# Mutations in a minibinder against a STAS-like domain protein

The target is a STAS-like domain-containing protein from Alteromonadales.

Target sequence: MTKKIIKVVGWHATPKFRFKSEYEFSGEVFRDDVLVPALRENEHVHVDLTGYNRYGPSFIDEAFANIIRKGIFSPEYLEEHLSYSHEHLPRVVEQIDQKIDKARKEKSKG

Starting binder sequence: QPRVLTLEQQLELMTRLQQNEGTPEAQAAYARLEELEGRMDGASPEERRRIEEQIDQEAAELYDRLLA

Every structure here is computed, and every change in binding is a prediction rather than a measurement.

## Trial 1: p.Glu52Val

Problem: Glu52, in the binder's third helix, forms a salt bridge with the target's Lys16. What happens when it becomes valine?

Solution: The mutation is computed to be unfavorable and is dropped. The binder can no longer be placed reliably on the target. Valine cannot pair with lysine and suits helices poorly, and either drawback could contribute.

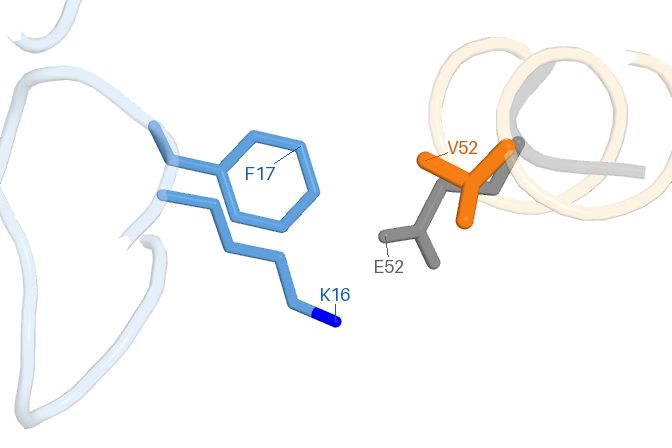
p.Glu52Val near target Lys16 and Phe17, with the old side chain gray, the new one orange and target residues blue. These views use one predicted model apiece and draw its polar contacts as dashes; a bond that most other predictions lack is treated as absent in the text.

## Trial 2: p.Gln18Leu

Problem: Gln18, in the binder's first helix, lies against target Leu89, Pro90 and Arg91 and hydrogen-bonds to the Arg91 backbone. How does leucine compare?

Solution: It underperforms in silico, so glutamine stays. No dependable bound arrangement emerges. Leucine's side chain cannot hydrogen-bond, which may leave the target's backbone without a partner.

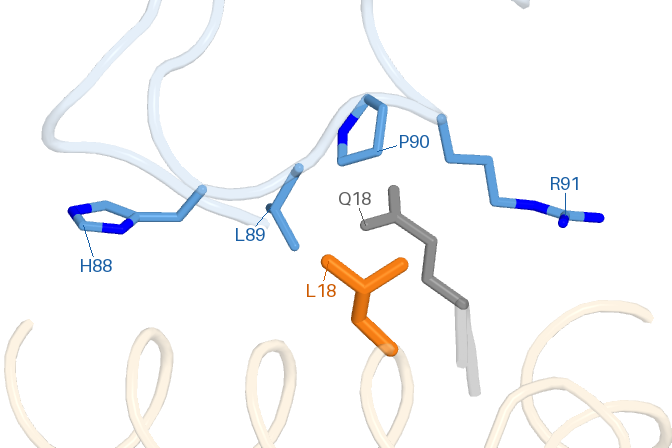
p.Gln18Leu beside target His88, Leu89, Pro90 and Arg91.

## Trial 3: p.Met14Asn

Problem: One turn earlier, binder Met14 rests on the target's Leu89. What does asparagine do here?

Solution: This change is computed to be unfavorable and is discarded. The position of the binder becomes uncertain. A short, polar amide is probably a poor substitute for methionine's long, nonpolar reach toward leucine.

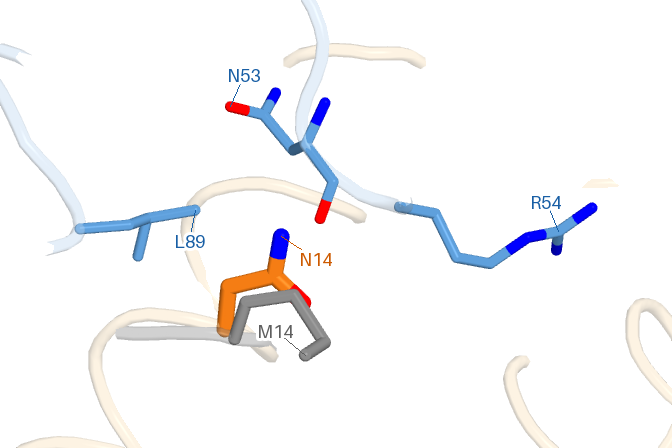
p.Met14Asn, laid onto the earlier design's pose, with target Asn53, Arg54 and Leu89.

## Trial 4: p.Glu37Ala

Problem: Glu37, in the binder's second helix, leans against target Pro57. What follows from trimming it to alanine?

Solution: The variant underperforms in silico, leaving the parent sequence unchanged. Its placement on the target is unreliable. Alanine favors helices, so the likelier cost is the loss of side-chain reach or polarity near the proline.

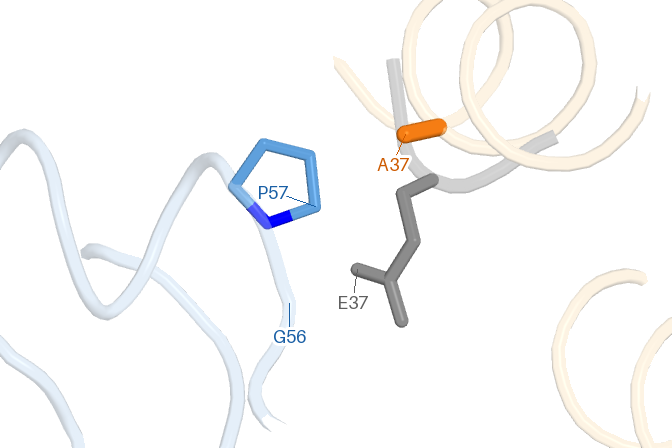
p.Glu37Ala, laid onto the earlier design's pose, with target Gly56 and Pro57.

## Trial 5: p.Gln10Asp

Problem: Binder Gln10, in the first helix, touches target Asn53. How does a shorter, negatively charged aspartate fare?

Solution: It is computed to be favorable and enters the parent sequence. Asp10 hydrogen-bonds to Asn53 and settles against target Arg54 in a salt bridge. Binder Met14 also gains contact with both residues, while binder Gln18 loses touch with target Leu89. The new charge pair is the likely source of the gain.

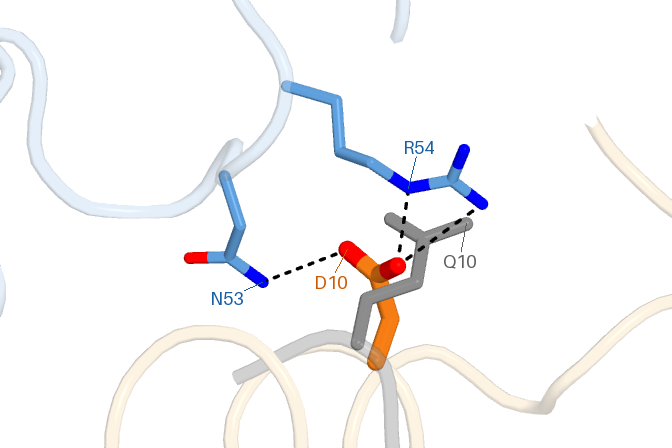
p.Gln10Asp with target Asn53 and Arg54.

## Trial 6: p.Arg48Lys

Problem: Arg48, in the binder's third helix, lies against target Phe17 and Glu22 and forms a salt bridge with the latter. Does it matter if lysine supplies the charge?

Solution: Lysine outperforms arginine in silico and is carried forward. It keeps the same partners and the salt bridge, while binder Glu37 slips away from target Pro57. These contacts do not explain the improvement.

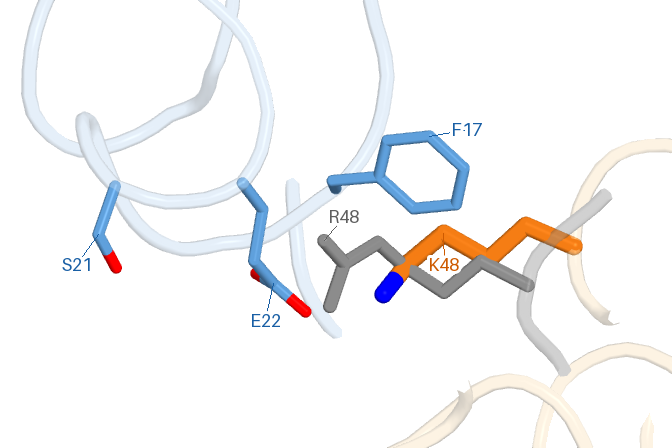
p.Arg48Lys with target Phe17, Ser21 and Glu22.

## Trial 7: p.Leu7Gln

Problem: Leu7, early in the binder's first helix, only grazes target Gly51 and Asn53. What difference does glutamine make?

Solution: The mutation is computed to be about neutral, and the parent sequence keeps leucine. Gln7 hydrogen-bonds to the Gly51 backbone, and binder Glu37 returns to target Pro57. At the edge of the interface, the new bond may simply replace one with water.

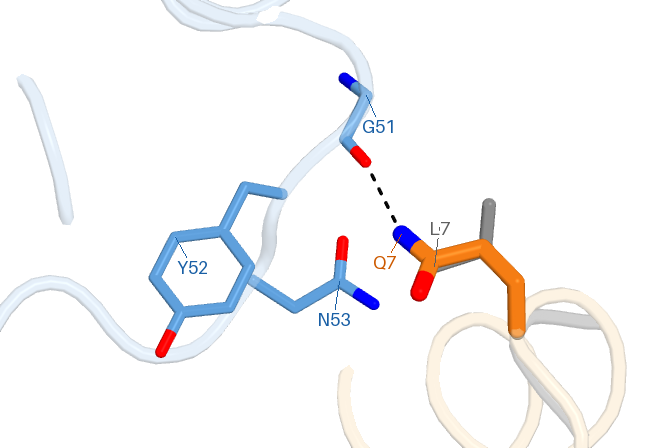
p.Leu7Gln with target Gly51, Tyr52 and Asn53.

## Trial 8: p.Tyr30Trp

Problem: Tyr30, in the binder's second helix, sits against target Arg91. What is the effect of the larger tryptophan ring?

Solution: Tryptophan underperforms in silico by a wide margin and is rejected. It still meets Arg91. Binder Asp41 gains a salt bridge with target Arg18 and contact with Ser58, while binder Met14 loses target Asn53. The extra bulk may shift the helices, though the contacts alone hardly explain so large a decline.

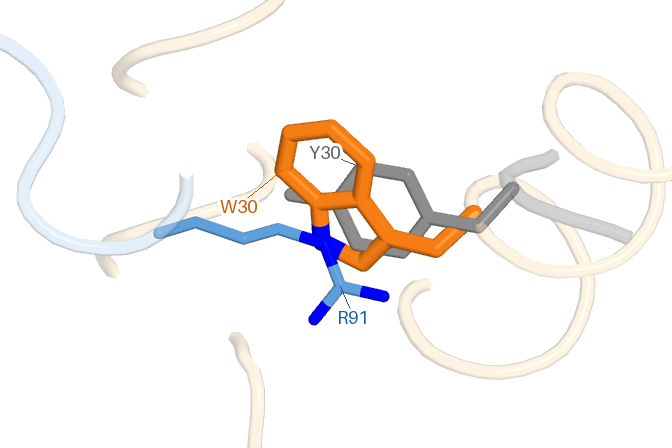
p.Tyr30Trp beside target Arg91.

## Trial 9: p.Asp10Asn and p.Ala59Asn

Problem: Binder Asp10 hydrogen-bonds to target Asn53 and pairs with Arg54, which Ala59 in the binder's third helix just brushes. What if both binder residues become asparagine?

Solution: The pair is computed to be strongly unfavorable, and neither is kept. Asn10 makes only glancing contact with Asn53 and Arg54, and Asn59 remains marginal. Binder Gln18 loses its packing against target Arg91, while binder Glu37 regains target Pro57. Losing the charge at position 10 is a plausible cause, consistent with trial 5, but Asn59 may share responsibility.

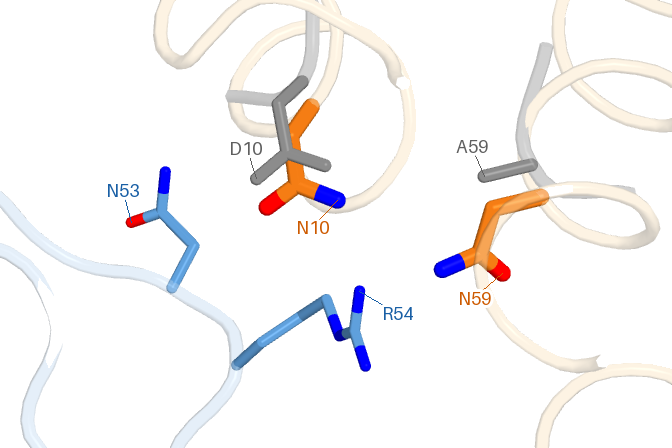
p.Asp10Asn and p.Ala59Asn with target Asn53 and Arg54.

## Trial 10: p.Leu11Val and p.Glu37Leu

Problem: Leu11, in the binder's first helix, nestles against target Asn53, His88 and Leu89. Binder Glu37 now only skims target Arg54, Gly56 and Pro57. How do valine at 11 and leucine at 37 perform together?

Solution: They underperform badly in silico and are set aside. The prediction gives no trustworthy complex. Valine may be too short for its site, and leucine removes a polar group, but their effects cannot be separated.

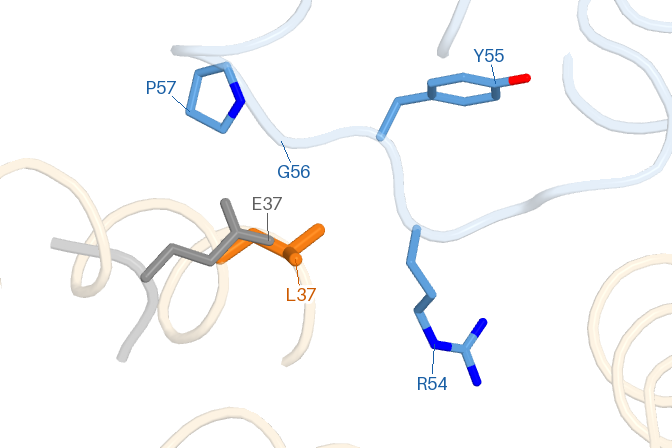
p.Glu37Leu with target Arg54, Tyr55, Gly56 and Pro57.

## Trial 11: p.Lys48His and p.Glu52Ile

Problem: Binder Lys48 touches target Phe17 and pairs with Glu22, while binder Glu52 pairs with target Lys16. What comes of histidine at 48 and isoleucine at 52?

Solution: The combination is computed to be highly unfavorable, so the parent sequence stands. His48 keeps both neighbors but offers Glu22 only a hydrogen bond, and Ile52 meets Phe17 instead of Lys16. Binder Glu37 gains contact with target Pro57, and binder Asp41 pairs with target Arg18. These gains apparently cannot offset the salt bridges lost at 48 and 52, although neither mutation is tested alone.

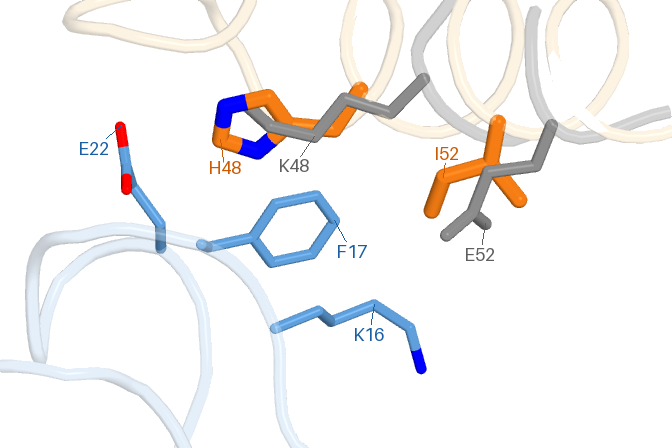
p.Lys48His and p.Glu52Ile with target Lys16, Phe17 and Glu22.

## Trial 12: p.Glu37Asp and p.Ile55Glu

Problem: Binder Glu37 lightly touches target Arg54, Gly56 and Pro57, and Ile55 in the binder's third helix is now only just in reach of Arg54. What do aspartate at 37 and glutamate at 55 bring?

Solution: Together they outperform the parent sequence in silico, and both are adopted. Asp37 fits against Gly56 and Pro57 and hydrogen-bonds to the backbone and side chain of target Ser58. Glu55 still only grazes Arg54, while binder Asp41 gains a salt bridge with target Arg18. The shorter acid seems well placed at the start of this target helix, where backbone NH groups welcome negative charge, but Glu55 may also contribute.

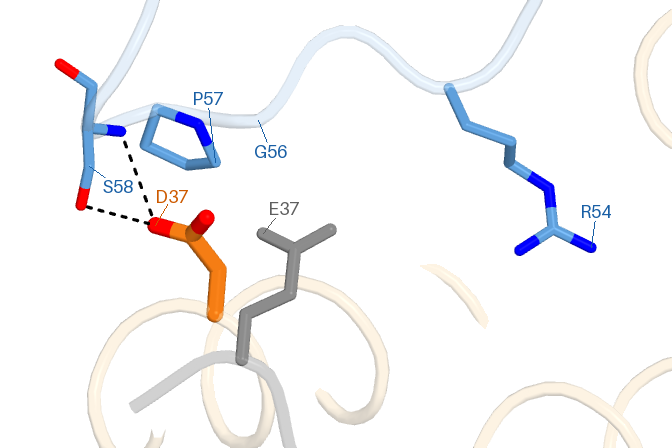
p.Glu37Asp with target Arg54, Gly56, Pro57 and Ser58.

## Trial 13: p.Gln18Glu

Problem: Binder Gln18 contacts target Pro90 and Arg91 and hydrogen-bonds to the Arg91 backbone. What if its amide becomes an acid?

Solution: Glutamate is computed to be unfavorable and is not retained. It keeps those contacts, including the hydrogen bond, and adds target Leu89, so lost contacts are not the explanation. It makes no salt bridge with Arg91, and partly burying an unpaired charge may be costly.

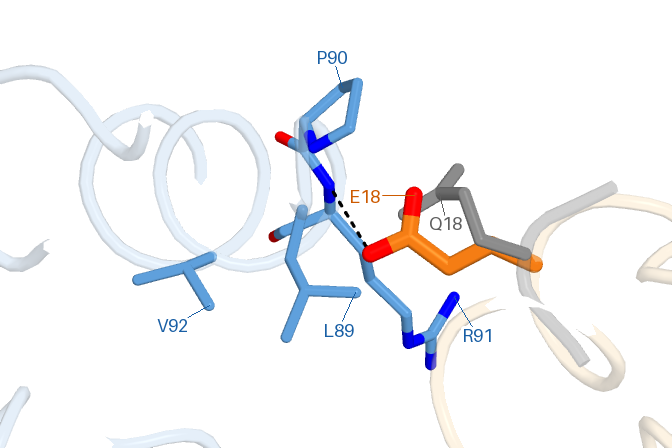
p.Gln18Glu with target Leu89, Pro90, Arg91 and Val92.

## Trial 14: p.Leu11His

Problem: Binder Leu11 occupies the space beside target Asn53, His88 and Leu89. How does histidine do there?

Solution: It underperforms sharply in silico, and leucine remains. His11 merely brushes Asn53, and binder Asp10 loses its hydrogen bond to that residue. Binder Gln18 and Asp41 gain packing with target Leu89 and Arg18, respectively. A flat, polar ring probably cannot fill the space as leucine does.

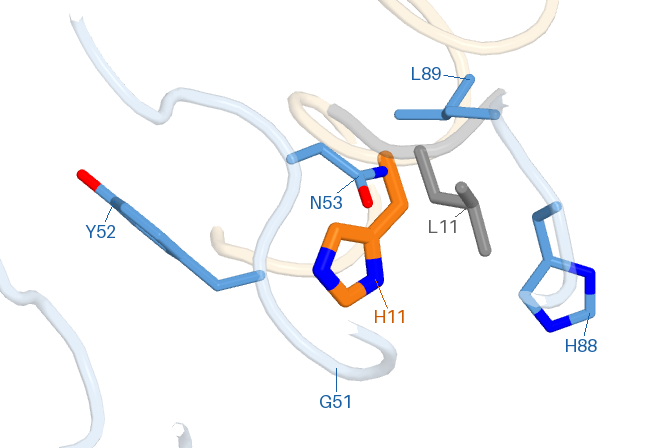
p.Leu11His with target Gly51, Tyr52, Asn53, His88 and Leu89.

## Trial 15: p.Glu34Leu and p.Asp41Gln

Problem: Glu34, in the binder's second helix, rests on target Pro57. Asp41, in the following loop, pairs with target Arg18 and hydrogen-bonds to Ser58, close to the like-charged Glu22. What results from leucine at 34 and glutamine at 41?

Solution: This pair is computed to be very unfavorable and is dropped. Gln41 keeps the Ser58 bond and removes the like-charge encounter, but gives up the salt bridge. Leu34 hardly reaches Pro57. Binder Asp37 loses target Gly56, and the backbone of binder Gly42 loses a hydrogen bond to target Glu22, though binder Gln18 gains target Leu89. The region around the loop seems to loosen, and either mutation could be responsible.

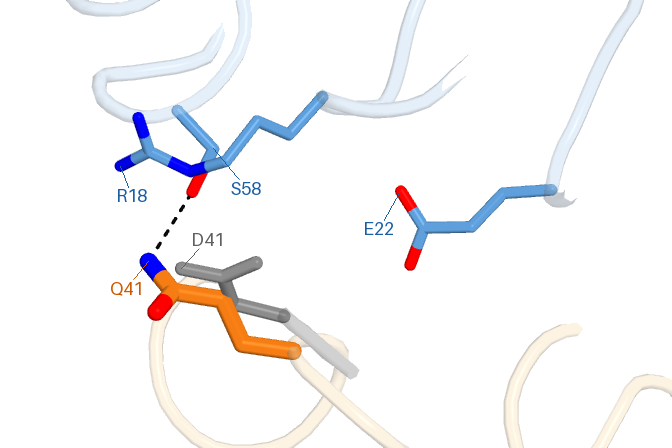
p.Asp41Gln with target Arg18, Glu22 and Ser58.

## Trial 16: p.Gln18Met

Problem: Binder Gln18 lies along target Pro90 and Arg91, bonded to the latter's backbone. How does flexible, nonpolar methionine compare?

Solution: Methionine underperforms greatly in silico, and the parent sequence is unchanged. It touches target Leu89 and Pro90 but loses Arg91 and the hydrogen bond. Taken with leucine and glutamate, this suggests that the site prefers a side chain that is both polar and uncharged.

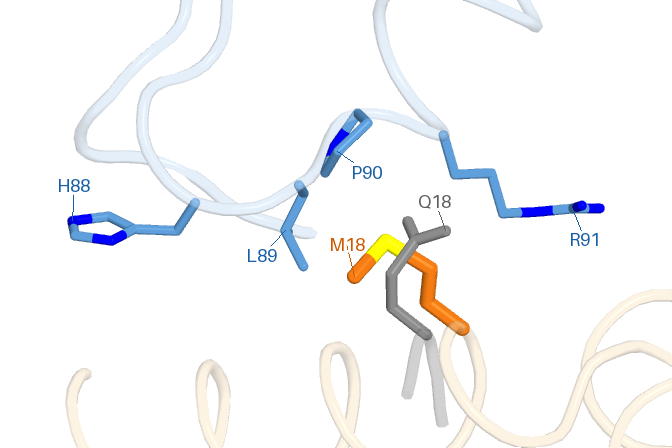
p.Gln18Met with target His88, Leu89, Pro90 and Arg91.

## Trial 17: p.Leu33Phe

Problem: Leu33, in the binder's second helix, has only a faint contact with target Arg54. What does phenylalanine change?

Solution: The mutation is computed to be favorable and joins the parent sequence. Phe33 itself scarcely touches Arg54, but binder Asp56 gains a salt bridge with it. Binder Asp41 and Glu52 settle against target Arg18 and Lys16, respectively, while binder Asp10 loses its hydrogen bond to target Asn53. The benefit may be indirect, with the ring adjusting how the binder's helices sit together.

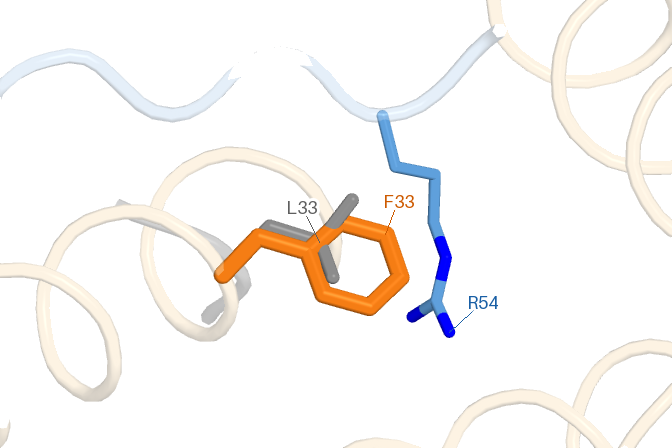
p.Leu33Phe near target Arg54.

## The resulting design

The best design carries p.Gln10Asp, p.Leu33Phe, p.Glu37Asp, p.Arg48Lys and p.Ile55Glu. It far outperforms the starting binder in silico, and its interface is predicted with confidence.

Final binder sequence: QPRVLTLEQDLELMTRLQQNEGTPEAQAAYARFEELDGRMDGASPEEKRRIEEQEDQEAAELYDRLLA

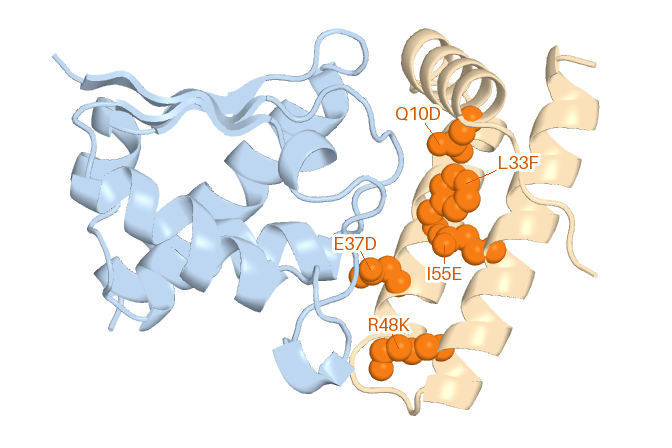
The whole final complex, with the target pale blue, the binder pale orange and side chains that differ from the start as orange spheres.

## What this target wants from a binder

The predictions favor complementary charges. Binder Asp10 and Asp56 pair with target Arg54, Asp41 with target Arg18, and Glu52 with target Lys16. Opposite target Glu22, lysine at binder position 48 is preferred to arginine.

Around target Leu89, the predictions favor nonpolar Leu11 and Met14 on the binder, with the neutral amide of Gln18 reaching the target's Arg91 backbone and Tyr30 lying against that arginine. The best design also sets a short acid, Asp37, at target Gly56 to Ser58, although it is only tested alongside Glu55. Binder Phe33 appears to help from behind the contact surface.

The predictions argue against removing the acids at binder positions 37 and 52, placing histidine at 11 or asparagine at 14, making 18 nonpolar or acidic, and enlarging 30 to tryptophan. Neutralizing 10, 41 or 48 also looks risky, on the evidence of paired mutations. An added hydrogen bond at the rim, as at position 7, need not improve predicted binding.